The target is an RNA 2',3'-cyclic phosphodiesterase from Eubacteriales: MRLFVAVTLPPIWKDRMDMATYYLRTHTEHCIPTPRGTYHLTLSFIGETDRLRDVIDAMDRVDAAPFTLTSSKIGQFHVKEGDLWWMGMEPTPALLDIQSRLDASLQEAGFDIGGKPYVPHASLARQVVPTPDLDVEELQRLLPPMSFQVNYLTLFRSDWDRGNLFYTPLHRHMLQISTEK

The starting design is a 70-residue minibinder: GYTIEELEKLTPESKKEAYRAMQAVIRYARNNPVSEEEKERLEDTLERLSAQVGGDGDEYIFQFMVLMAQ

Predicted structure:
């Protein structure tokens, strides 16, 4: 099964991301927009494994408080078959710490995780071929800085149903408010 | 571990094998210096493998582009 650990995004963020993906559809020769049901922020991409219990146990060892996630600027990578467009996230100390702890917990469990920079992002579209009228600043105005409190992490399995990708939640790890006593 | 030549020759016959092959490309790029010529060869390989899975292969391409931008 293909597994990843992610932060789910609130409906208000998804509403704005839908406006951005609609703009992309109408200002490109071609793109494959990210479906609303698949918007997310990946923390750790585990990939193909049959070790579900070990992943769950690794997630539950991450002892961290709820934190604020804040969106940042849109980014792109040029790829030969068409560009990847994504909404960035602010790499705050809290986000980077949780991501680093999750990777470390998975590494200790024997998963081939980490060893590369973490660039927090949520996909907007793939195979993008812009038209000349695409205005990146207009697109960016559709995605103003947004923030929300993250209270849990979710383990997803990537599934296929009749040729459509969807994500099945298998486990949630609740973040805990620190106790001082 | 795989050489670049071995990675380029991978011809997976299932989605599961294709995902594993893409992960092997990422592992190579993580653990080895990659020239500009080798970058293009590995990117071409990832695009070919990603086409076989038809969906979320983009995560592997994203991770590769992050590694190459260092």

The site spans target strands carrying aromatic residues (F45, F77, W160) and arginines (R2, R126), along with loops that include V79, K80, D112 and K116. The binder faces it with helices 2, 3 and 4. Every structure and outcome here is computed, and none is measured. Each round changes the binder and is compared with the incumbent, the best design so far.

Round 1 changes K to L at position 15, R to Q at 20 and R to I at 30, and ranks far worse. In the incumbent, these helix 2 residues respectively graze target W160, rest against E48 and form a salt bridge with D112. Removing three positive charges may be costly, but the variant has no reliable pose from which to judge.

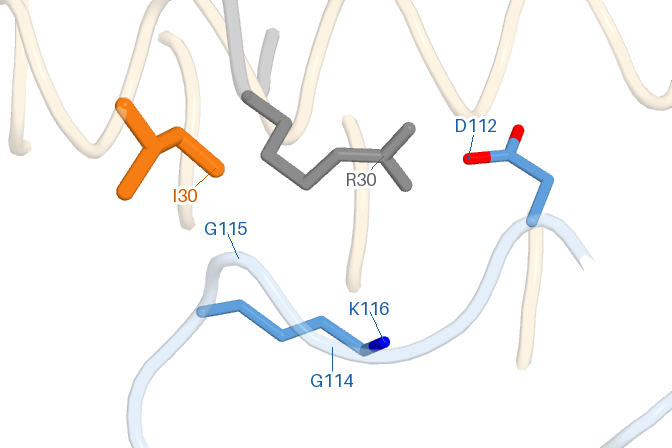
R to I at position 30 near target D112 and K116, with the variant laid onto the earlier design's pose (old side chain gray, new orange, target residues blue). Only one of the repeated predictions is pictured each time, with dashes for its possible hydrogen bonds; the discussion ignores those that don't recur across predictions.

Round 2 tries R to L at position 30, E to R at 43 and Y to L at 60. Predicted affinity decreases. L30 lies against target K116 but cannot pair with D112, R43 gives up a hydrogen bond to the target's K80 backbone, and L60 no longer reaches target F45. Any of these losses could contribute.

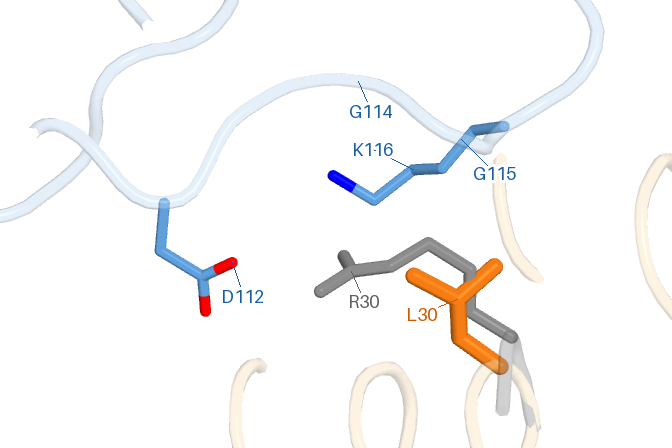
R to L at position 30, with target D112, G115 and K116.

In round 3, E to L at position 47 is predicted to improve binding. This helix 3 glutamate hydrogen-bonds to the target's loop backbone but sits close to the like charge of E81. Leucine packs against target V79 and K80 instead, and binder M65 also gains contact with V79. Less repulsion and more nonpolar packing apparently outweigh the lost hydrogen bonds. L47 is carried forward.

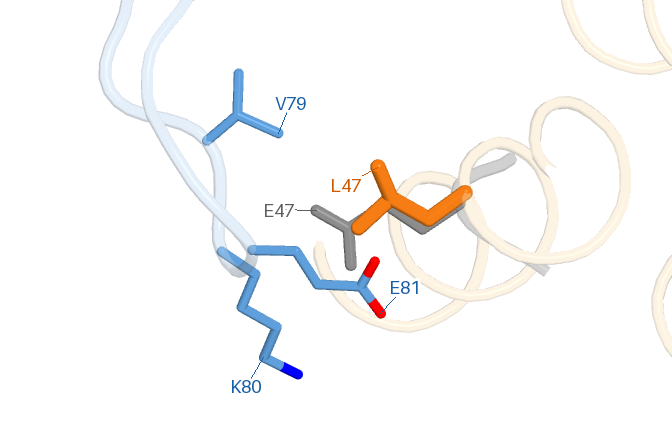
E to L at position 47, beside target V79, K80 and E81.

Round 4 combines I to V at position 26, E to N at 59, F to P at 62 and M to Y at 65, and is expected to be a much weaker binder. No dependable pose emerges. The incumbent's residues 59, 62 and 65 cover target F45 and F77 from helix 4, which proline, lacking a backbone NH, could disrupt.

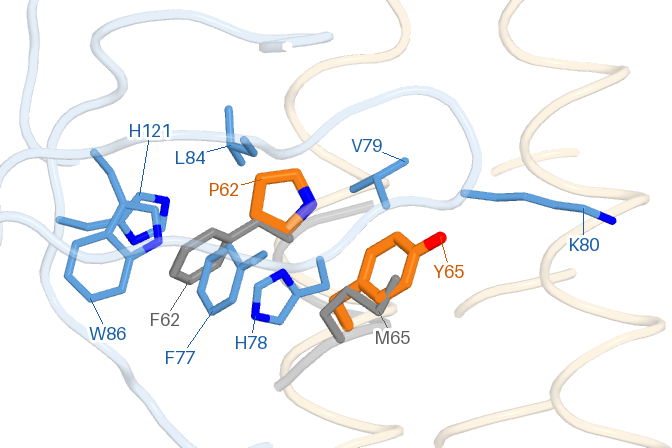
F to P at position 62 and M to Y at 65, near target F77, V79 and W86.

With K to R at position 15, round 5 ranks about the same, and the incumbent stays. Both long, positive side chains lie against target W160, whose aromatic ring seems to accept either.

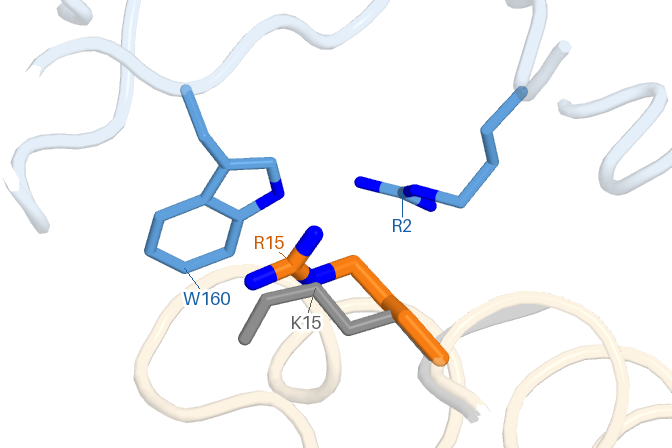
K to R at position 15, with target R2 and W160.

Round 6 pairs K to R at position 15 with Q to D at 23 and D to T at 44. Predicted affinity increases, and all three are kept. R15 stays on target W160. Position 23 trades a hydrogen bond to the target's I46 backbone for a salt bridge with R2, while binder D56 leaves R2 and hydrogen-bonds to target Y167. T44 gives up a salt bridge with target K80. Since R15 alone is neutral, the gain probably comes from position 23, 44 or both.

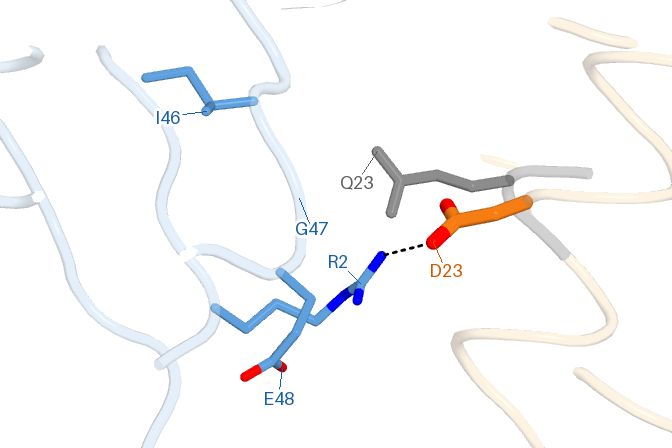
Q to D at position 23, near target R2, I46 and E48.

Round 7 brings V to T at position 53, E to F at 59, Y to Q at 60 and M to V at 65, and ranks much worse. F59 packs against target H121 but cannot hydrogen-bond to it as glutamate does, and binder D23 loses target R2. Q60 and V65 retain their partners and position 53 is marginal either way, so the contacts only partly explain the drop.

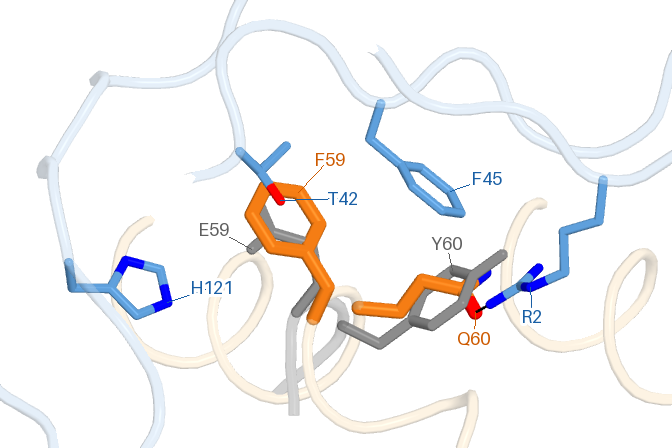
E to F at position 59 and Y to Q at 60, with target R2, F45 and H121.

In round 8, R to L at position 27, E to M at 43, D to L at 58 and Q to P at 70 are expected to hurt badly. The binder loses salt bridges from 27 to target D112 and from 58 to R126, the hydrogen bond from 43 to the K80 backbone, and the contact from 70 to P117. L58 still touches target R126, but cannot balance its charge.

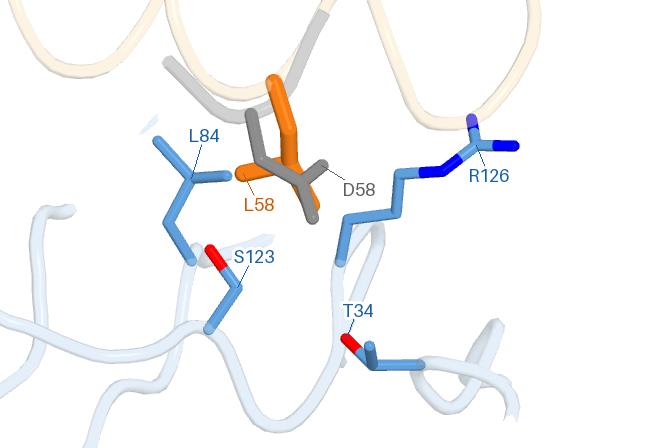
D to L at position 58, among target L84, S123 and R126.

Round 9 makes R to K at position 15, R to M at 30 and V to A at 66, a set predicted to impair binding. K15 still meets target W160. M30 forfeits the salt bridge to target D112, and the small A66 retains F77 but loses P117 and V119, making these two changes the likelier causes.

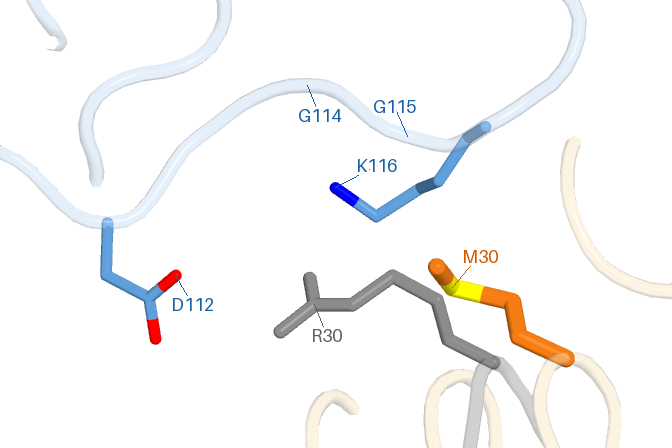
R to M at position 30, with target D112, G115 and K116.

Y to F at position 19, in round 10, ranks worse. Both rings pack against target R2, but without the hydroxyl, binder D56 replaces D23 as R2's partner and loses its hydrogen bond to target Y167. The hydroxyl may help organize this polar network.

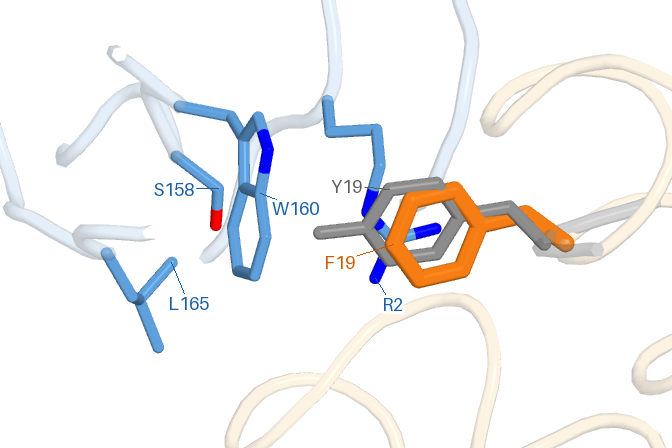
Y to F at position 19, near target R2, S158 and W160.

Round 11 changes E to D at position 40, A to E at 51, F to A at 62 and Q to M at 63. The result is expected to be a stronger binder and becomes the incumbent. D40 keeps the salt bridge to target K80 and adds a backbone hydrogen bond, while position 51 still has no lasting contact. M63 adds nonpolar packing on target F45 to the existing K116 contact. A62 retains only target F77, giving up L84, W86, V119 and H121, so a large ring is evidently dispensable in this combination. No single change can be credited.

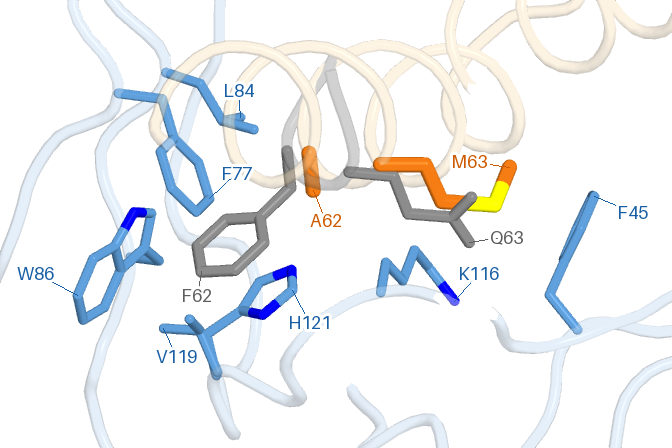
F to A at position 62 and Q to M at 63, with target F45, F77, W86 and K116.

Round 12 introduces R to G at position 15, E to P at 59, A to P at 62 and Q to S at 70. Predicted affinity decreases sharply. G15 leaves target W160, and P59 keeps F45 but loses T42. P62 adds contact with target L84 and S70 stays on P117, yet two prolines probably strain helix 4.

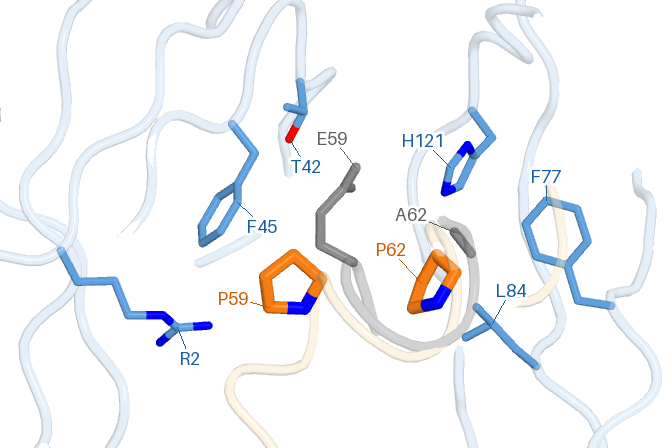
A to P at position 62 and E to P at 59, near target F45, F77 and L84.

In round 13, D to E at position 40, T to E at 44, M to Q at 63 and M to E at 65 are expected to hurt. E44 forms a salt bridge with target K80, but E40 loses hold of that lysine. Q63 leaves target F45 and E65 leaves V79, suggesting that polar side chains suit these nonpolar surfaces poorly.

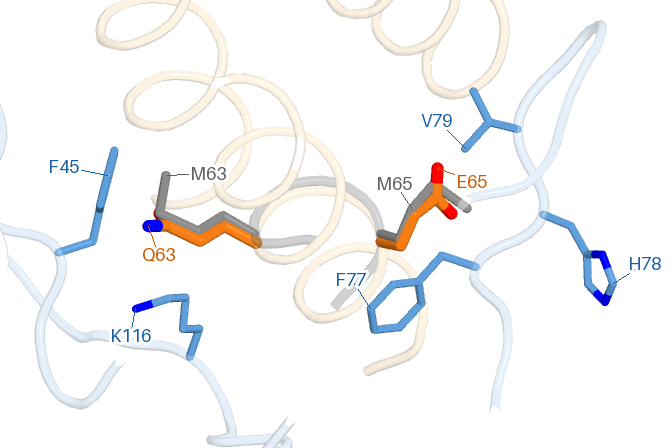
M to E at position 65 and M to Q at 63, with target F45, F77 and V79.

Round 14 tests D to T at position 40, L to I at 47, D to G at 56 and I to M at 61, and ranks far worse. T40 releases target K80, I47 loses V79, and M61 shifts from L84 to V79. Glycine has no side chain to replace D56's hydrogen bonds to target S158 and Y167. The cost may be shared across these patches.

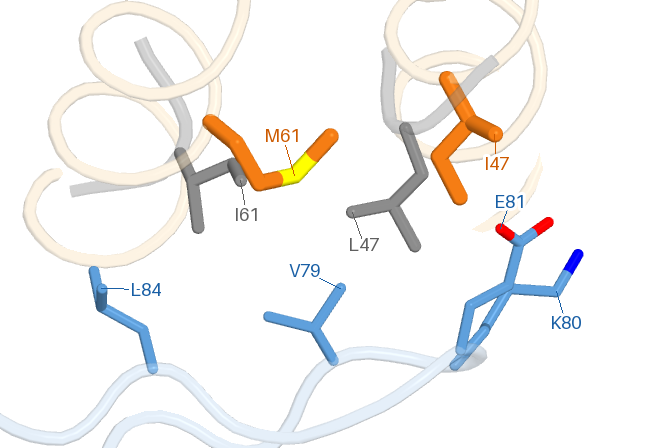
L to I at position 47 and I to M at 61, beside target V79, K80 and L84.

For round 15, R to D at position 15, L to A at 47 and V to I at 66 are predicted to impair binding severely. D15 leaves target W160, and A47 seems too short to reach V79 or K80. I66 keeps valine's partners, target F77, P117 and V119, so it is the least obvious cause.

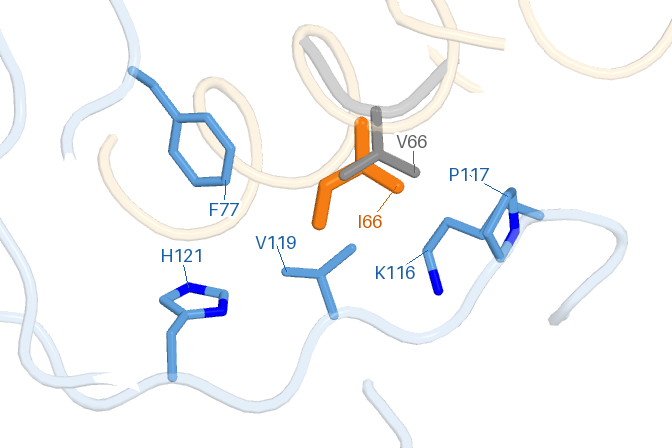
V to I at position 66, with target F77, P117 and V119.

Round 16 makes R to P at position 15, D to E at 23, T to D at 44 and M to Q at 63, and ranks far worse. P15 loses target W160 and Q63 loses F45. The longer E23 abandons target R2 for the E48 backbone. D44 turns threonine's hydrogen bond with target K80 into a salt bridge, which does not rescue the set.

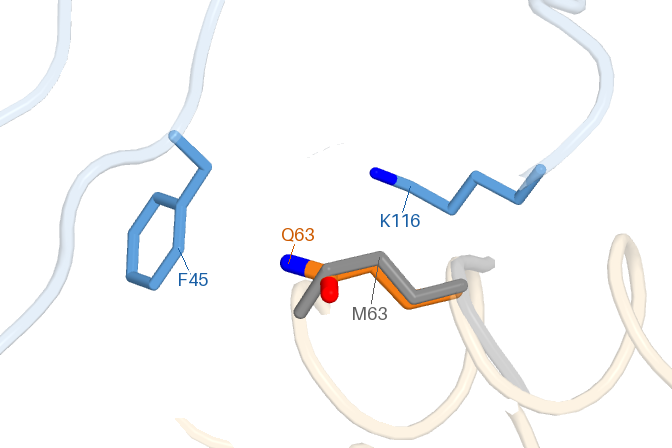
M to Q at position 63, near target F45 and K116.

The best design comes from round 11. It has a confidently predicted interface, ranks far better than the start, and carries the new residues R15, D23, D40, T44, L47, E51, A62 and M63: GYTIEELEKLTPESRKEAYRAMDAVIRYARNNPVSEEEKDRLETTLLRLSEQVGGDGDEYIAMFMVLMAQ

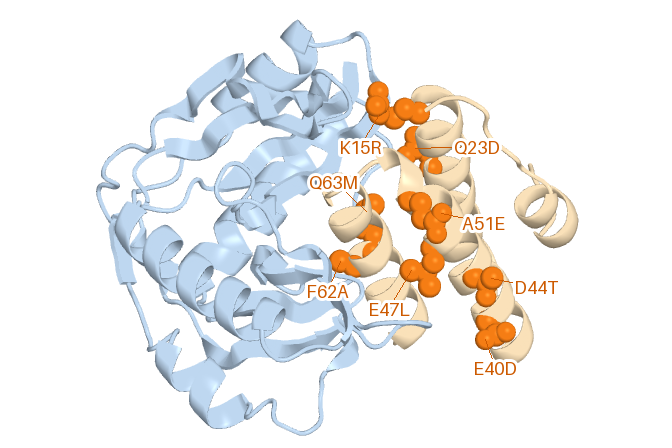
The final complex, with the target pale blue, the binder pale orange and side chains that differ from the start as orange spheres.

The predictions favor nonpolar packing from helices 3 and 4: leucine at 47 against target V79, methionines at 63 and 65 on F45 and F77, and valine or a similar residue at 66 reaching P117 and V119. Alanine suffices at 62 in this setting. Around that packing they favor matched charges, with aspartates at 23, 40 and 58 facing target R2, K80 and R126, and arginine at 30 facing D112. Binder D56 supplies hydrogen bonds to target S158 and Y167, while target W160 suits arginine or lysine at 15 and tyrosine at 19.

The predictions disfavor prolines within the helices, an acid at 47 beside target E81, and nonpolar replacements for the paired charges. Variants that lengthen the aspartate at 23 or 40 also rank worse, as do those that restore an acid at 44. Only the preferences at 47 and 19, and the tolerance for K or R at 15, rest on isolated changes; the rest are inferred from combinations.